The starting design was a 117-residue nanobody set against a barstar (barnase inhibitor) domain-containing protein from Gordonia. All structures and binding effects here are model predictions, and experiments might show something different.

Target sequence: MSAALPADFLTSGPGAALAVGDVDTYGTGAAVRRLSGAAMRTVDGLYDAFAAAWDFPAHFGFNKDAFDDVIGDLPAGLRTSTGAIATGVLTIIDDAGLLLADATDDDREWFATSPSFWRERCARGGRGFGIVLLADDAAVDVVEQRWRAAGGELIRLRQD

Starting nanobody: QVQLQESGGGLVQAGGSLRLSCAASGSISSFLRIGWYRQAPGKQRELVAVIYKGAATPADSVKGRFTISRDNAKNTVYLQMDSLRPEDTAVYYCNAMYLLGSIEYYWGQGTQVTVSS

The predicted pose of the binder on its target:
């Protein structure tokens, strides 16, 4: 069972969504990368996971300003799972209850409040952007509460 | 298994210099990134400098004073620390990240750097 994304998820709204279980990425036109919240308990782990998944350029400086610059300006030519040129970039993070669980409040605030900014930067290059958090039934409400308490916005997706 | 061994720590006067070495049992060109972290008592571990895809980047806090480099033939990464300050006092750790299906981390045991005023 996979939740569906709104048709305009990559181009409007908060740039972040939360679903129980999994999300259907078919037809989004995005290049998709899947990361584990377990690998990203700290902000340093988050930098490593994103750098590996999205093949960040050599000049990435492993800090928040560098991350903001790079994630909004990923290289051209990224492809969808079917091989088409992607029109957006979509990061799926499973085990979201563990995401930044060992990080500082400033780290959690940065990541939770930045997706709309990152989407707007990607839009300058003509590409959509989004992040989807995945959690199980036991964790999903805590994940949502934590995200919103950190100042973030997100779309809570229904399981259908 | 990859092993990392730091050396070169010690006591130094403020304004002085030290060079740390990190010898690896595996090829350092195979790591996605390798670099140095430090941890002072009561503080979180922080990145000091990194080599990522062949590019060397010091953290902002040490930029202009510390330089990271590598010698692939000796399988060793170096941290040249100049203009040392008392606040640089910490245990310095070599760390590497390897991507093989999943992210794997290798840490050295650490070397103490103490900067006296």
């Amino acid at each position: 069972m996979s939740a569906a994304l709104p048709a305009d998820f990559l181009t409007s709204g908060p740039g972040a969504a939360l679903a129980v279980g999994d999300v259907d990425t078919y037809g989004t036109g995005a290049a998709v990368r899947r990361l584990s919240g377990a690998a990203m308990r700290t902000v340093d782990g988050l930098y490593d996971a994103f750098a590996a998944a999205w093949d960040f350029p050599a000049h990435f400086g492993f800090n928040k300003d560098a991350f903001d610059d790079v994630i909004g300006d990923l290289p051209a030519g990224l492809r969808t799972s079917t091989g088409a040129i992607a029109t957006g970039v979509l990061t799926i993070i499973d085990d979201a209850g563990l995401l930044l669980a060992d990080a500082t409040d400033d780290d959690r605030e940065w990541f939770a409040t930045s997706p709309s900014f990152w989407r707007e930067r990607c839009a300058r290059g003509g590409r959509g952007f989004g992040i989807v958090l995945l959690a199980d039934d036991a964790a999903v409400d805590v994940v949502e509460q934590r995200w919103r308490a950190a100042g973030g916005e997100l779309i809570r997706l229904r399981q259908d | 298994q990859v092993q990392l061994q730091e050396s070169g720590g010690g006591l130094v006067q403020a304004g002085g210099s030290l060079r740390l070495s990190c010898a690896a049992s595996g090829s350092i060109s195979s790591f996605l990134r390798i670099g140095w972290y430090r941890q002072a008592p009561g503080k979180q571990r922080e990145l000091v400098a990194v080599i990522y895809k062949g590019a060397a980047t010091p953290a902002d806090s040490v930029k202009g004073r510390f330089t990271i480099s590598r010698d692939n033939a000796k399988n060793t990464v170096y941290l040249q620390m100049d203009s040392l300050r008392p606040e640089d006092t910490a245990v310095y750790y070599c760390n590497a990240m390897y991507l093989l299906g999943s992210i794997e981390y290798y840490w050295g045991q650490g070397t103490q750097v103490t900067v006296s005023s």

Residues are numbered sequentially along each chain, not by an antibody scheme. The binder's CDR2 lay along a target loop, where Y52 touched target F56, P57, A58, F60, F62 and nearby A51, and hydrogen-bonded to the F56 backbone. Binder K53 formed a salt bridge with target D55. CDR1 and CDR3 met a helix carrying target D48, A49 and A52, with binder R33 pairing with D48 and resting against target F62.

The first candidate, Y52→H/I103→R, was a large step backward in predicted binding. It had no reliable pose, so its contacts could not be read. Histidine offered the target loop a smaller, more polar ring, while arginine put a charge where isoleucine had met target A49. Either could have been responsible.

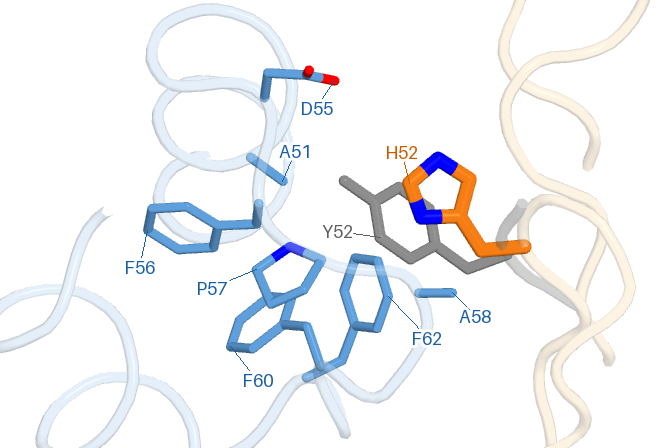
Y52→H overlaid on the earlier pose near target F56, P57 and F62, with the old side chain gray, the new one orange and target residues blue. The close-ups each come from a single predicted structure, whose polar contacts are dashed; a bond that most other predictions lack is treated as absent in the text.

The predicted affinity of Y52→Q/I103→P came out far behind the starting design, again without a dependable pose. Glutamine removed the aromatic ring, and proline may have distorted CDR3.

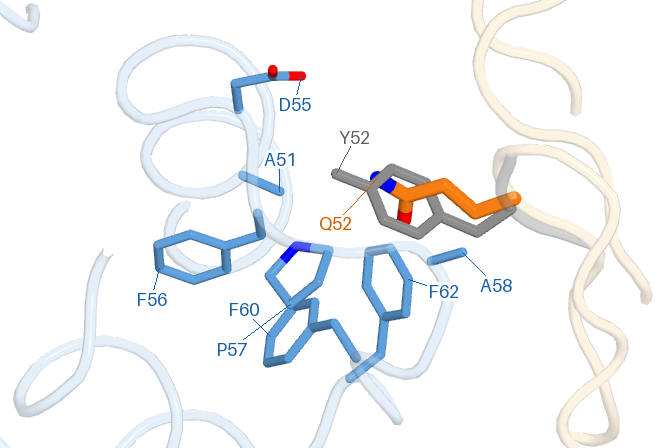
Y52→Q overlaid on the earlier pose, beside target F56, A58 and F62.

The Y52→F/Y105→G variant was predicted to engage the target about as strongly as the start, which remained the working design. Phenylalanine kept the ring's packing but lost its hydrogen bond. Glycine gave up binder Y105's hydrogen bond and packing with target D48, while framework Q44 gained a contact with target T104. Neither hydrogen bond seemed essential.

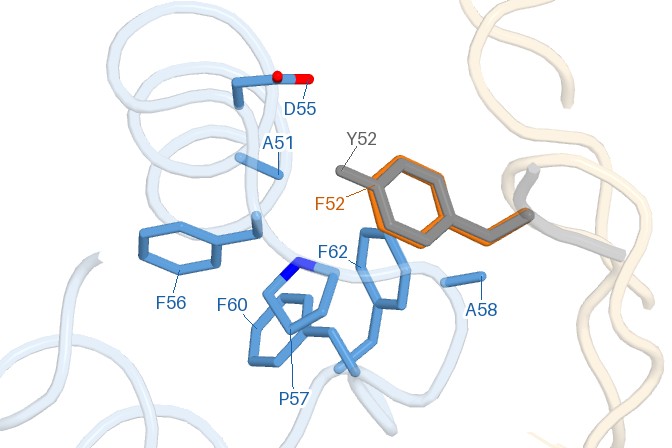
Y52→F among target A51, F56, P57 and F62.

For R33→Y/Y52→F, the computed verdict was strongly detrimental, and the binder could not be placed with confidence. Since F52 had just been tolerated, suspicion fell on position 33, where neutral tyrosine could not replace the salt bridge to target D48.

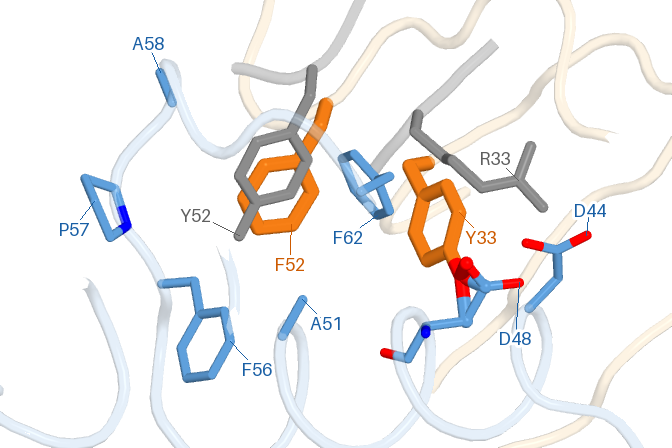
R33→Y/Y52→F with target D48, F56 and F62.

In modelled binding, Y52→R/Y105→F was a major setback, with no trustworthy pose. Binder position 105 had already accepted glycine, so the likelier cause was a flexible, charged arginine replacing a flat ring against a largely nonpolar patch.

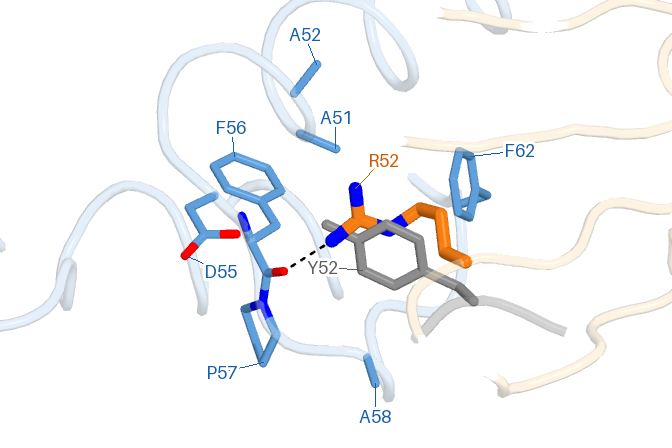
Y52→R near target D55, F56 and F62.

The expected affinity of Y52→G/M97→L fell far below the working design's, and no clear pose emerged. Leucine was a modest change to the methionine touching target D48, whereas glycine removed the whole side chain that had filled the target loop, probably the greater loss.

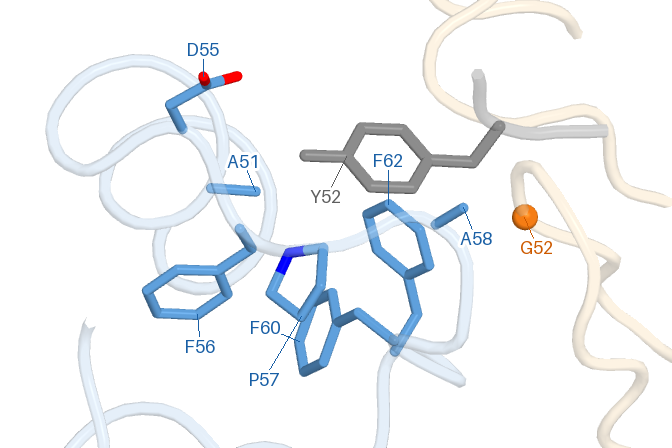
Y52→G beside target F56, P57 and F60.

The V50→I/K53→R variant was predicted to bind less strongly than the working design. Isoleucine still touched target F62. Arginine kept lysine's hydrogen bonds to the backbone of target D55 and F56 but lost the D55 salt bridge. That loss may explain the decline, though the bulkier isoleucine could have contributed.

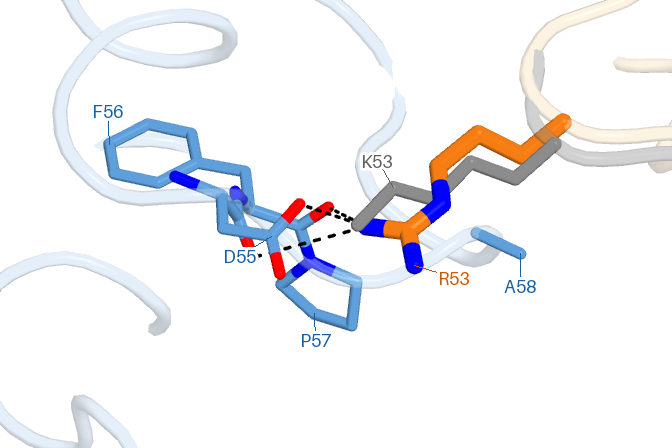
K53→R with target D55, F56, P57 and A58.

The prediction for T57→V/L100→P was unfavorable. Binder T57 had only grazed target F60 and G61, and valine settled against G61 and F62. Binder position 100 made no lasting contact before or after, so the contacts did not explain the drop.

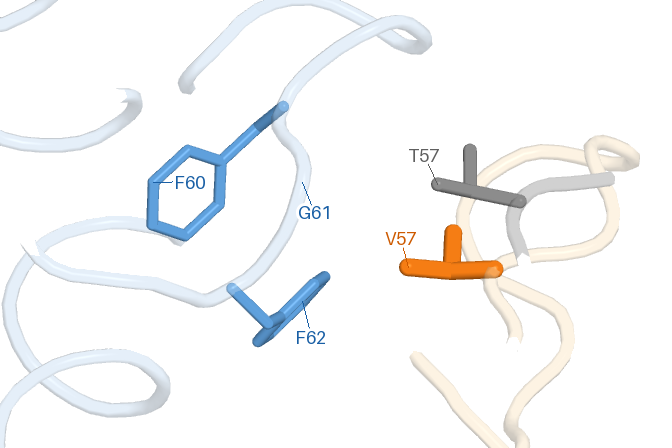
T57→V beside target F60, G61 and F62.

In predicted binding, M97→V/L99→Y was an improvement, and it became the working design. Within CDR3, valine drew back from target D48, while tyrosine rested on target A52, which leucine had only brushed. Elsewhere, binder L32 reached target D48, framework Y37 hydrogen-bonded to target D44, and binder Y52 left target A51. The pair may have seated the binder better on the helix, where a small alanine leaves room for a ring, but neither substitution was tested alone.

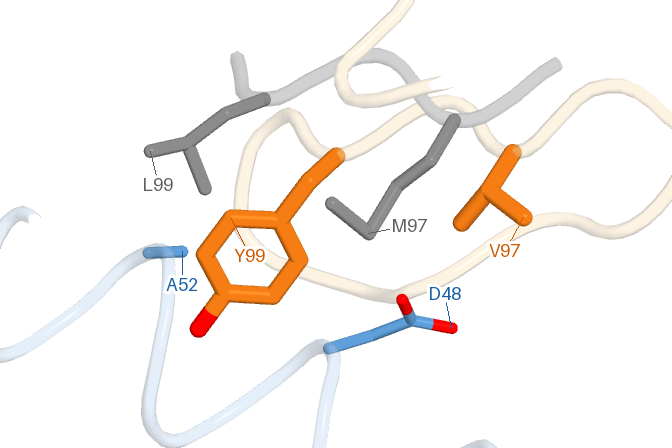
M97→V/L99→Y against target D48 and A52.

The computed affinity of A55→M/T57→A came out about even with the working design, and the pair was not kept. Methionine preserved the contact with target A58 and added H59, to no evident benefit, while binder position 57 still only skimmed target G61.

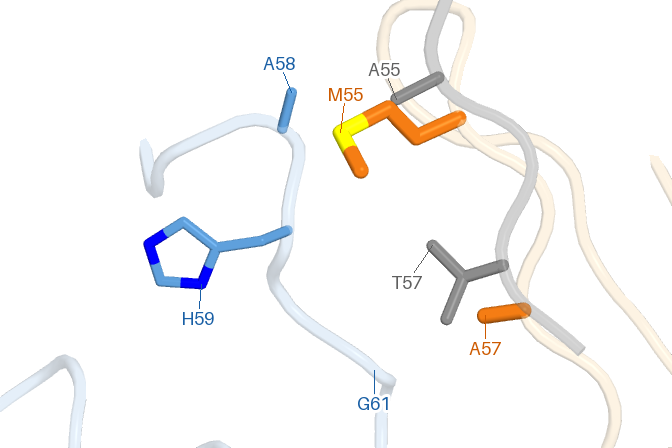
A55→M/T57→A near target A58, H59 and G61.

The Y52→H/K53→W variant was expected to engage the target far less strongly, and it lacked a credible pose. Histidine shrank the ring against the loop, and bulky tryptophan removed the charge that had paired with target D55, so both were plausible causes.

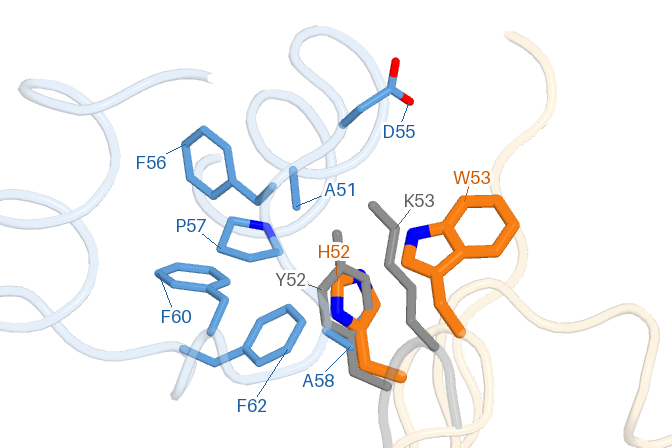
Y52→H/K53→W with target D55, F56 and A58.

Modelling judged R33→N/I103→W severely detrimental and left its placement uncertain. Asparagine, short and neutral, could not reproduce the salt bridge to target D48. Tryptophan may also have crowded target D48 and A49, where isoleucine had fitted.

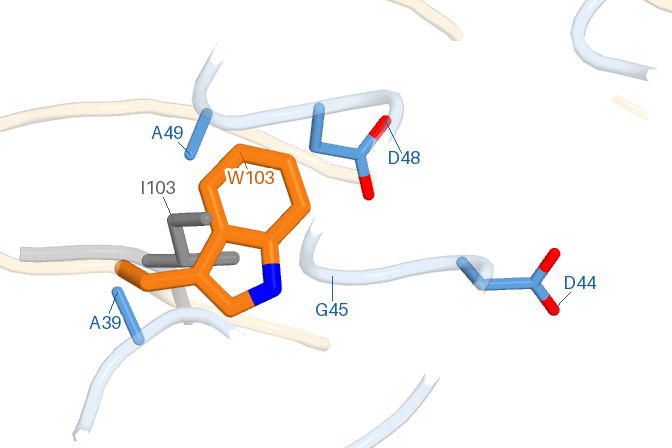
I103→W overlaid on the earlier pose, near target G45, D48 and A49.

For predicted binding, Y99→F/Y105→P was a step forward, and both substitutions entered the working design. Phenylalanine stayed against target A52, suggesting that the contact needed no hydroxyl. Proline gave up the hydrogen bond to target D48 and made no stable contact. It might have helped shape CDR3, but the contacts did not account for the gain.

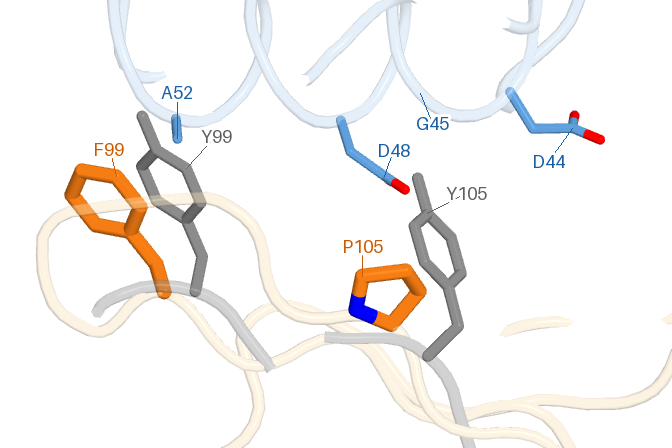
Y99→F/Y105→P with target D44, D48 and A52.

The modelled affinity of R33→N/F99→L trailed far behind this working design, with no convincing pose. The pair removed both the charge facing target D48 and the ring on target A52. Because the starting design had docked with L99, the lost arginine was the stronger suspect.

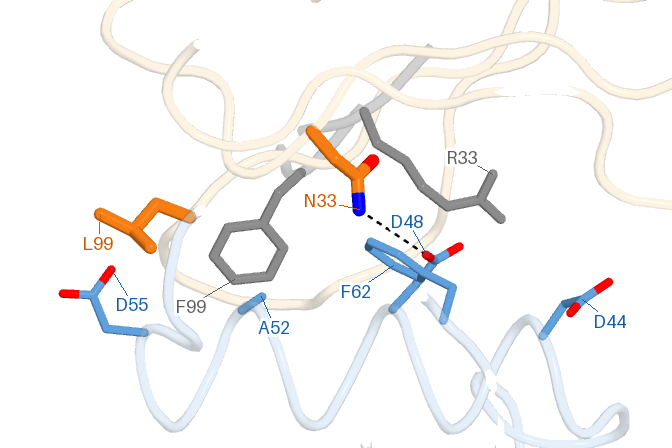
R33→N/F99→L near target D48, A52 and F62.

The Y52→L/A55→W variant was predicted to hold the target much more weakly and could not be positioned reliably. Leucine is hydrophobic but lacks tyrosine's broad face, and tryptophan added considerable bulk beside target A58.

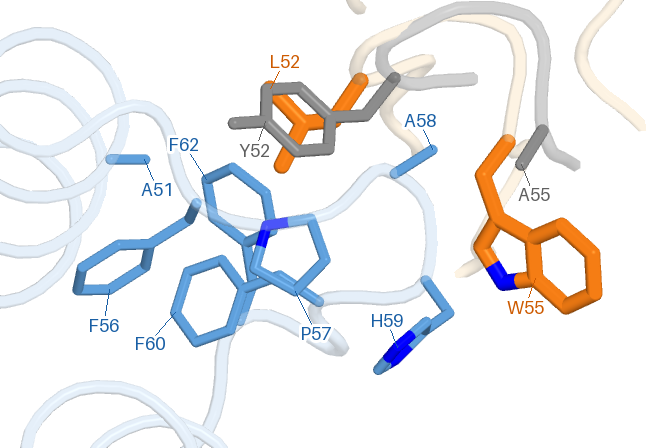
Y52→L/A55→W beside target F56, A58, H59 and F62.

The computed effect of Y52→F/F99→Y was inconsequential, so the working design stood. Binder F52 lost the backbone hydrogen bond but kept the loop packing and added target A51, while binder Y99 still covered target A52. The rings seemed to matter more than their hydroxyls.

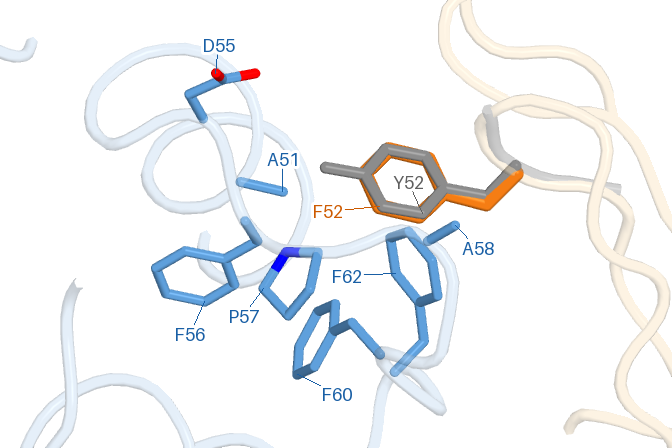
Y52→F among target A51, F56, F60 and F62.

In predicted binding, R33→K/Y52→L was a large loss. Lysine retained the salt bridge to target D48 and the contact with F62, but leucine reached only target A58 and F62, losing F56, P57 and F60. Binder L32 also slipped off target D48. The thinner loop packing was the likeliest cause, although lysine could not be cleared.

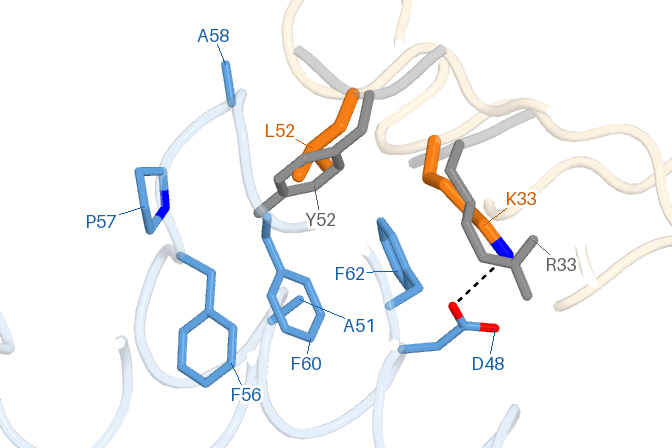
R33→K/Y52→L with target D48, F56, A58 and F62.

The best design overall carried M97→V/L99→F/Y105→P, all in CDR3. It was predicted to bind far better than the start, with a confidently modelled interface.

Final nanobody: QVQLQESGGGLVQAGGSLRLSCAASGSISSFLRIGWYRQAPGKQRELVAVIYKGAATPADSVKGRFTISRDNAKNTVYLQMDSLRPEDTAVYYCNAVYFLGSIEPYWGQGTQVTVSS

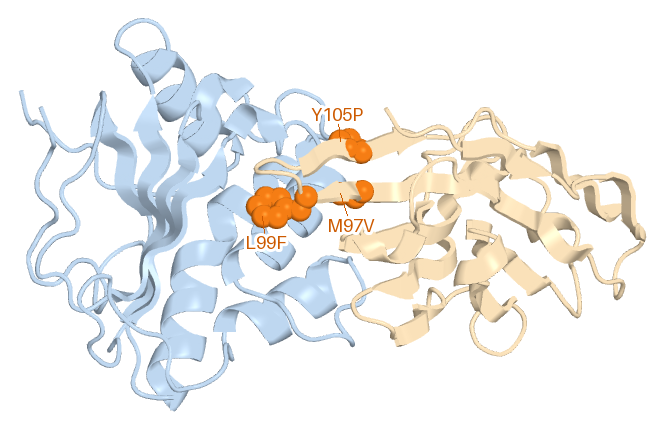
The final complex, with the target pale blue, the binder pale orange and the side chains that differ from the start as orange spheres.

Against this target, the predictions favor tyrosine or phenylalanine at binder position 52, spread across the target loop from F56 to F62. They also favor two positive charges on the binder, R33 for target D48 and K53 for target D55. Binder L32, Y37 and I103 support the interface along the helix, as V50 and A55 do along the loop. In CDR3, the preferred combination is a compact V97, an aromatic ring at 99 over target A52, and P105, though these gains came in pairs and cannot be credited singly. The changes to avoid are smaller or nonaromatic side chains at 52, neutral ones at 33, and replacements at 53 that give up the salt bridge.